Substitutions in a nanobody against a DUF6922 protein

The target is a DUF6922 domain-containing protein from Flavobacteriaceae.

Target sequence: MKIVSLDLQSIPTVIFWDMDIKKISLNRDYKIIISRILMFTNKAYFDNNIKVLEKKFSVKKIISAVVESTDRISDEICSLLSQKYDITFNSKYSS

Starting nanobody, numbered sequentially along the chain: DVQLVESGGGLVQPGGSLRLSCAASESLSSDEILAWYRQGPGEQRELVAVIAGETKPGYADSVKGRFTISRDNAKNMVYLLMSNLRPEDTAVYYCNRGPYDPWGQGTQVTVSS

Structure prediction before any mutation:
């Protein structure tokens, strides 16, 4: 999934299938928003999607969302994040 | 690796119905996220429907009310029931556990009068 902006109208609502999108706030729910976007990001769109996220969220917020996430983020994306931010992320769902 | 194999595509008239099947090579946990994607001619692959655990299924706005995703854990199957089909639903349909697994060959759905 490729994102263009963090306008909630432009993000496919299907990735928030278990939530009421009318009640989602970028400031309050940033951890869930970041983790869901990354869960549906592949290698081809990683650079694009991370640049869009960084326009709105600090790197610290992005790191905290990944660390605290209960969403399945792939080993490949975790590796790309670790490489980009020079830290270690472990996949919570590998094995 | 879990292998997911799509089937059930075909040629159908506008307004028609079709049920797609996705067979998993091994048992999937009940909390596994399973999704249908589609890719139309010259288009990017888009997420169509999601089913995960005991939560209600999610659908893209373009298919809400017309498509139903379901899961049969005893048979290791995921289904996409498509009704009231339109020409713009013409695509190769893929089943996957999010974008991080290898894509299968997909199943072609063609909606044409």
């Amino acid at each position: 999934m490729k994102i263009v902006s963090l306008d909630l109208q432009s993000i496919p609502t299907v990735i928030f299938w278990d939530m009421d999108i009318k009640k989602i706030s970028l400031n309050r729910d940033y951890k869930i928003i970041i983790s869901r976007i990354l869960m549906f990001t592949n290698k081809a769109y990683f650079d694009n999607n991370i640049k869009v996220l960084e326009k709105k969220f600090s790197v610290k917020k992005i790191i905290s969302a990944v660390v605290e996430s209960t969403d399945r983020i792939s080993d490949e994306i975790c590796s790309l994040l670790s490489q980009k931010y020079d830290i270690t992320f472990n996949s919570k769902y590998s094995s | 690796d879990v292998q997911l194999v799509e089937s059930g595509g075909g040629l159908v008239q506008p307004g028609g119905s079709l049920r797609l099947s996705c067979a998993a090579s091994e048992s999937l946990s009940s909390d596994e996220i399973l999704a249908w994607y589609r890719q139309g001619p010259g288009e990017q692959r888009e997420l169509v429907a999601v089913i995960a655990g005991e939560t209600k299924p999610g659908y893209a706005d373009s298919v809400k009310g017309r498509f139903t995703i379901s899961r049969d854990n005893a048979k290791n199957m995921v289904y996409l029931l498509m009704s009231n089909l339109r020409p713009e639903d013409t695509a190769v349909y893929y089943c996957n556990r999010g974008p991080y697994d290898p894509w299968g060959q997909g199943t072609q759905v063609t909606v044409s009068s």

All structures and effects on binding here come from computation, and none is measured.

1. The binder's Tyr100, in CDR3, hydrogen-bonds to target Arg72 and rests against Arg72 and Ser74. Should we worry about changing tyrosine 100 to aspartate? No, predicted binding stays about level, and the parent sequence stands. Aspartate keeps the Ser74 contact and hydrogen-bonds to the backbone of target Asp75, perhaps offsetting the lost Arg72 contacts and Asp75's nearby negative charge.

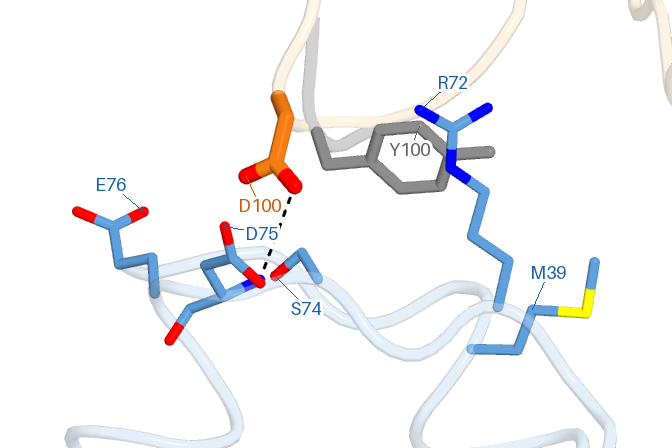
Tyrosine 100 to aspartate near Arg72, Ser74 and Asp75, with the old side chain gray, the new one orange and target residues blue. The close-ups each come from a single predicted structure, whose polar contacts are dashed; the text goes by what most predictions agree on, which may be fewer bonds.

2. In CDR2, the binder's Gly58 grazes target Val14 and Trp17. Is glycine 58 to tryptophan better, worse or a tie? Worse, by prediction. The variant has no reliable placement on the target, possibly because the large ring lacks room.

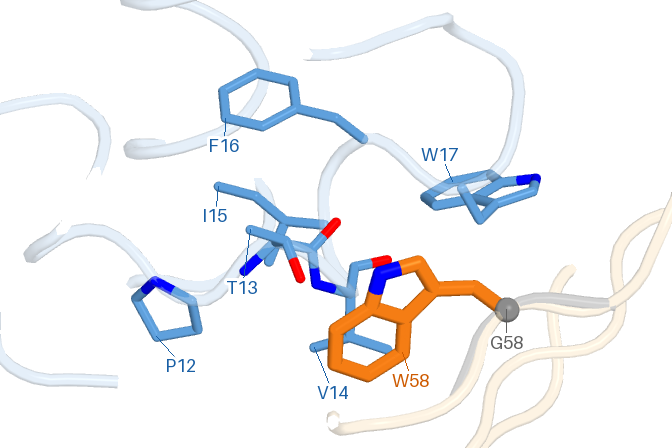
Glycine 58 to tryptophan, overlaid on the parent pose near target Val14 and Trp17.

3. The binder's Val50, also in CDR2, lies against target Trp17. Does valine 50 to glutamate tighten or loosen the modelled complex? It loosens it greatly, leaving no dependable pose. A longer, charged side chain probably suits this hydrophobic contact poorly.

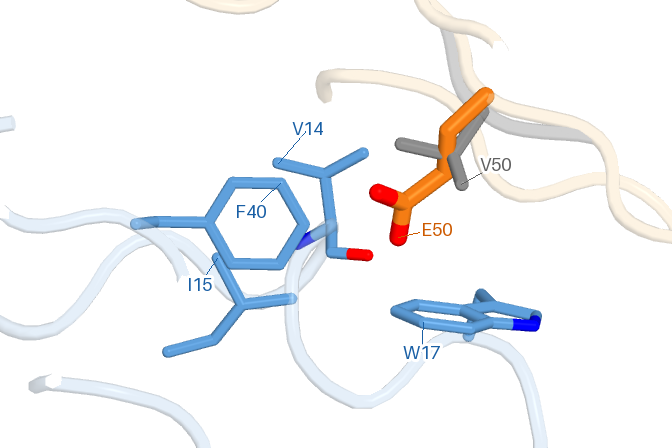
Valine 50 to glutamate, overlaid on the parent pose near target Val14, Trp17 and Phe40.

4. The binder's Tyr59, in CDR2, only brushes target Val14. If we can afford only improvements, does tyrosine 59 to leucine qualify? It does not, as predicted binding is flat. Leucine skims target Thr13 and Val14, and binder Lys64 gains a hydrogen bond to Thr13, but the position seems too peripheral to matter much.

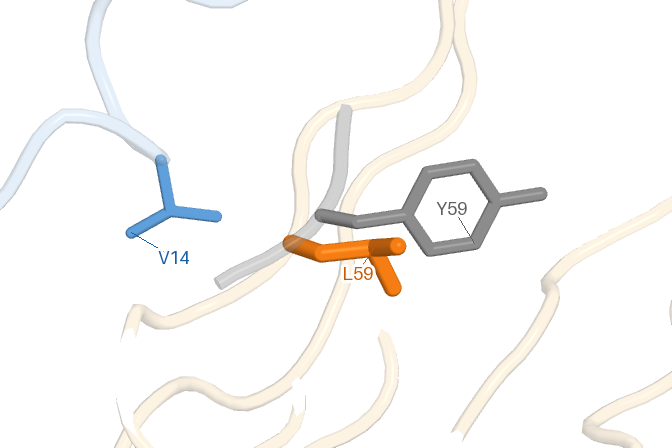
Tyrosine 59 to leucine beside target Val14.

5. The binder's Gly58 still sits lightly against target Val14 and Trp17. Is glycine 58 to isoleucine cause for concern? Yes, binding is predicted to worsen sharply, and no convincing complex forms. As with tryptophan, bulk is the likely problem, even beside hydrophobic neighbours.

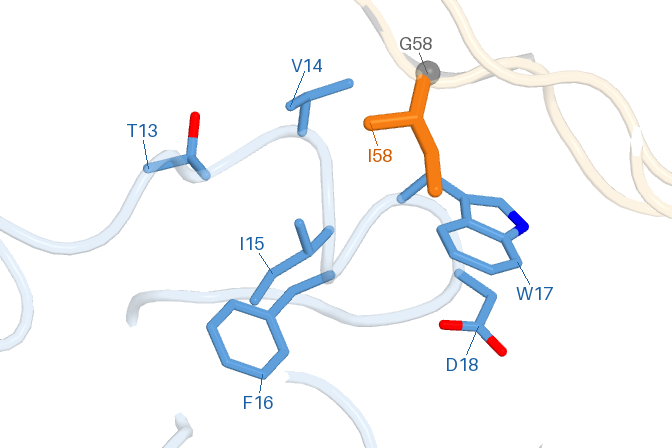
Glycine 58 to isoleucine, overlaid on the parent pose near target Val14 and Trp17.

6. Returning to the binder's Val50, against target Trp17, how does valine 50 to tyrosine rate: better, worse or tied? Much worse in the model, with no trustworthy pose. Taken with glutamate, this suggests a space suited to a compact nonpolar side chain.

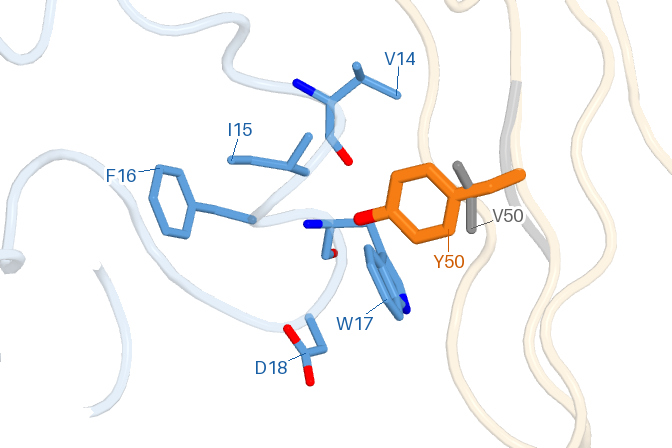
Valine 50 to tyrosine, overlaid on the parent pose near target Val14 and Trp17.

7. The binder's Lys56, in CDR2, makes slight contact with target Trp17. Does lysine 56 to glycine make the modelled complex tighter or looser? Neither, so lysine stays. Glycine forms a backbone-to-backbone hydrogen bond with Trp17, which may make up for the little that the side chain supplied.

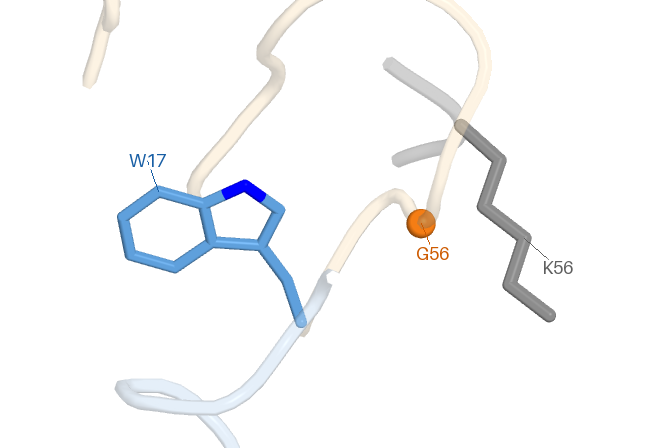
Lysine 56 to glycine beside target Trp17.

8. In CDR3, the binder's Pro99 hardly reaches target Met39. Does proline 99 to glutamate earn a place on a budget reserved for gains? It does: predicted binding rises greatly, and this variant becomes the parent sequence. Glu99 forms a backbone-to-backbone hydrogen bond with Met39 and nestles against target Phe40 and Thr41. Binder Glu32 and Arg97 now press on target Arg72, and Val50 on target Val14. Removing proline's rigid ring frees a backbone NH and plausibly lets the loop settle closer.

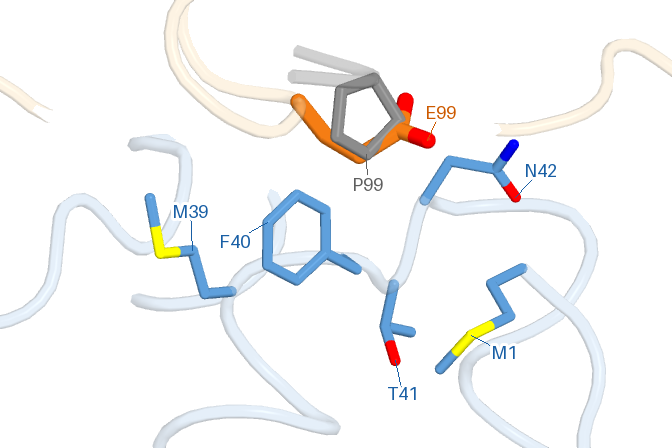
Proline 99 to glutamate near target Met39, Phe40 and Thr41.

9. The binder's Glu32, in CDR1, leans on target Arg72 and forms a salt bridge with it. Should we fear for binding with glutamate 32 to glutamine? Yes, it is predicted to weaken. Glutamine hardly meets Arg72, and binder Arg97 loses its contact there too. Hydrogen bonds from binder Gln44 to target Tyr45 and binder Glu99 to target Met39 also disappear. Since the two side chains have similar shapes, the negative charge seems to be what counts.

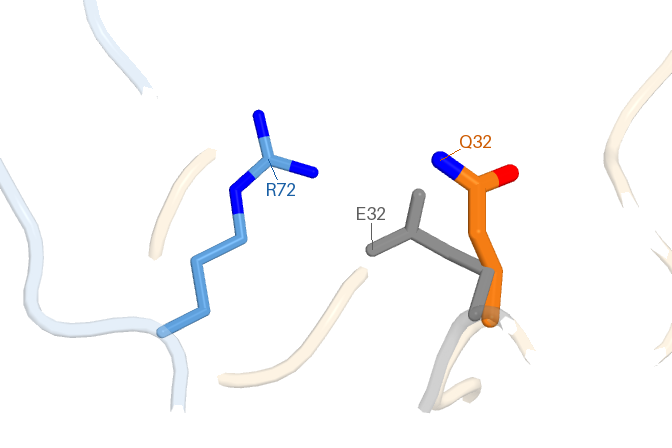
Glutamate 32 to glutamine beside target Arg72.

10. The binder's Ile33, in CDR1, sits against target Trp17 and Met39. Is isoleucine 33 to valine a gain, a loss or a tie? A predicted gain, and it joins the parent sequence. Valine keeps both contacts, while binder Glu32 stops pressing on target Arg72 but keeps its salt bridge. The smaller side chain may fit more easily, though the contacts do not explain the gain.

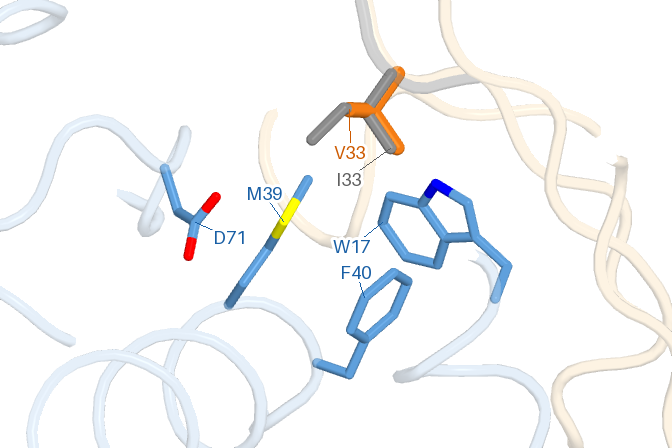
Isoleucine 33 to valine near target Trp17 and Met39.

11. In CDR2, the binder's Ala52 touches target Trp17. Does alanine 52 to valine tighten or loosen the computed complex? It loosens it greatly. Valine still meets Trp17, but binder Thr55 loses its hydrogen bond to Trp17 and its contact with target Asp18, and binder Arg97 leaves target Arg72. The added bulk may shift the binder's seating.

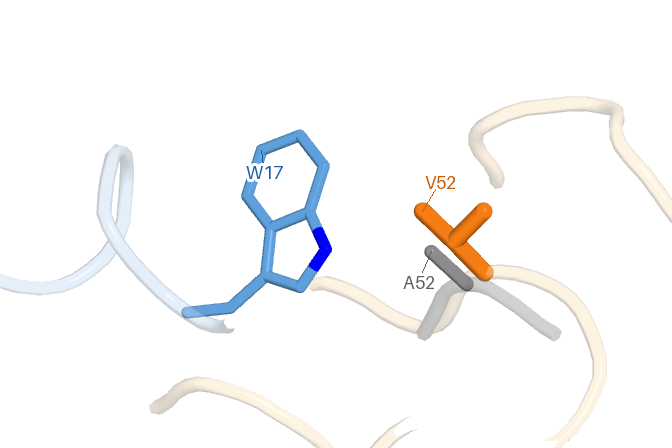
Alanine 52 to valine beside target Trp17.

12. The binder's Arg97, in CDR3, lies along target Arg72, though both are positive. If only stronger binders are funded, does arginine 97 to glutamate qualify? No, predicted binding falls steeply. Glu97 makes a salt bridge with Arg72, and binder Glu99 gains hydrogen bonds to target Asn42 and the Met1 backbone. However, binder Tyr100 loses the contact and hydrogen bond it has by now with target Tyr93. The new charge pair may pull CDR3 into a poorer arrangement.

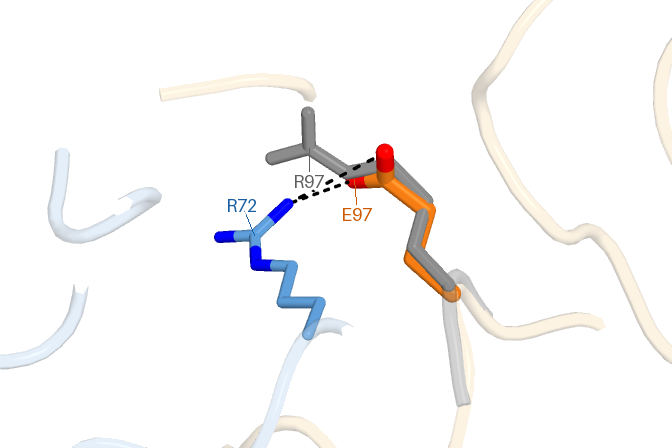
Arginine 97 to glutamate beside target Arg72.

13. The binder's Gly58 remains in faint contact with target Val14 and Trp17. Need we worry about glycine 58 to serine? No, it is predicted to enhance binding and enters the parent sequence. Serine fits against both residues and hydrogen-bonds to the Val14 backbone, although binder Thr55 gives up its links to target Trp17 and Asp18. It appears small enough for the gap while adding a useful hydroxyl.

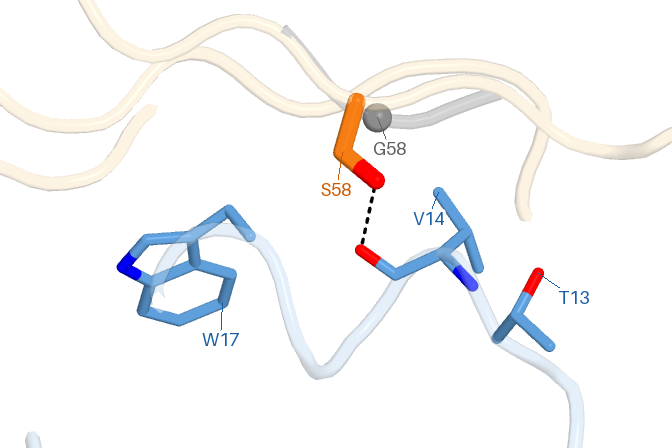
Glycine 58 to serine near target Val14 and Trp17.

14. The binder's Glu99 bonds backbone to backbone with target Met39 and touches Phe40 and Thr41. Is glutamate 99 to valine better, worse or level? Worse, in the prediction. Valine contacts target Phe40 and Asn42 but loses Thr41 and the Met39 bond. Its branching close to the backbone may hinder that bond, so removing proline is probably only part of glutamate's advantage.

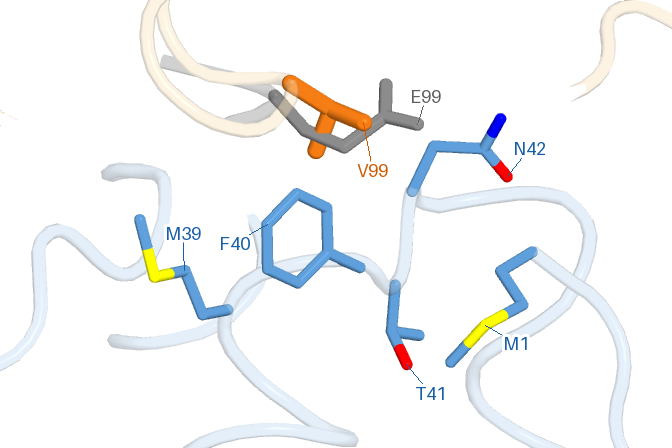
Glutamate 99 to valine near target Met39, Phe40, Thr41 and Asn42.

15. The binder's Ser58 hydrogen-bonds to the backbone of target Val14 and touches Val14 and Trp17. Does serine 58 to phenylalanine strengthen or weaken the modelled complex? It weakens it severely, and the pose becomes uncertain. Phenylalanine lacks the hydroxyl and probably crowds the site, like tryptophan and isoleucine.

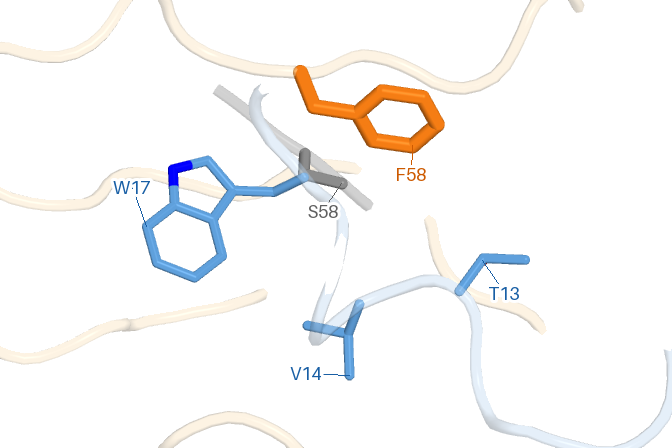
Serine 58 to phenylalanine, overlaid on the parent pose near target Val14 and Trp17.

16. The binder's Tyr100 now rests on target Arg72, Ser74 and Tyr93 and hydrogen-bonds to the Tyr93 backbone. Is tyrosine 100 to leucine worth buying if only gains count? No, predicted binding drops sharply. Leucine touches the same residues without the hydrogen bond. Binder Arg97 also loses target Arg72, and binder Glu99 loses its bond to target Met39. Hydrogen bonding may be what matters here, since aspartate, tolerated in an earlier parent sequence, also bonded to the target's backbone.

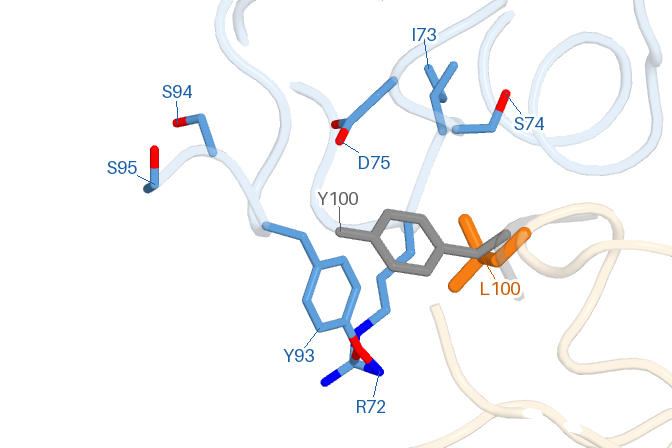
Tyrosine 100 to leucine near target Arg72, Ser74 and Tyr93.

17. The binder's Arg97 still lies against the like-charged target Arg72. Should arginine 97 to aspartate worry us? Yes, predicted binding is far weaker, with no credible pose. Both acidic substitutions fare badly, suggesting that arginine's long side chain supports the interface in a way that outweighs the charge repulsion.

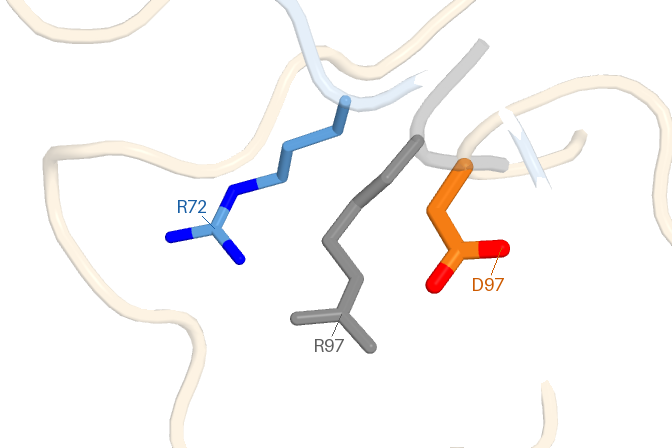
Arginine 97 to aspartate, overlaid on the parent pose beside target Arg72.

The best design carries proline 99 to glutamate, isoleucine 33 to valine and glycine 58 to serine. It is predicted to bind far better than the start, with a confidently modelled interface.

Final sequence: DVQLVESGGGLVQPGGSLRLSCAASESLSSDEVLAWYRQGPGEQRELVAVIAGETKPSYADSVKGRFTISRDNAKNMVYLLMSNLRPEDTAVYYCNRGEYDPWGQGTQVTVSS

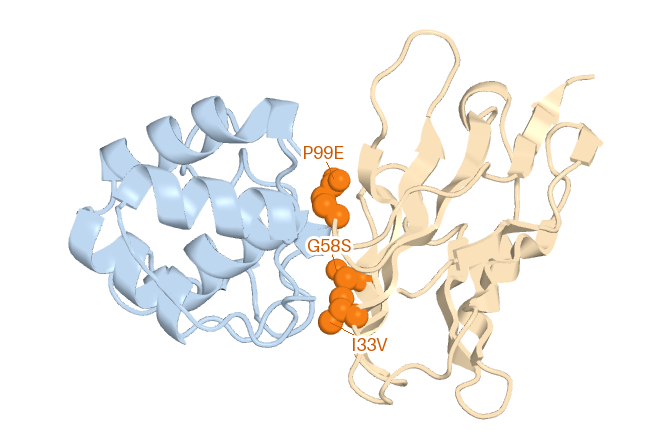
The whole final complex, with the target pale blue, the binder pale orange and the substituted side chains as orange spheres.

Against the target's hydrophobic Val14, Trp17, Met39 and Phe40, the predictions favor compact binder side chains: valine at 33 and 50, alanine at 52, and serine at 58, bonded to the Val14 backbone. Framework Leu47 also covers Val14 and Phe40, though it is never varied. Binder positions 56 and 59 each tolerate the one substitution tried.

Elsewhere, the predictions favor glutamate at binder position 99, bonded through its backbone to target Met39. Around target Arg72 they favor glutamate at 32 for the salt bridge, arginine at 97, and a hydrogen-bonding residue such as tyrosine at 100. They disfavor extra bulk at 50, 52 and 58, proline or valine at 99, losing the charge at 32, leucine at 100, and an acid at 97, even one that forms a salt bridge.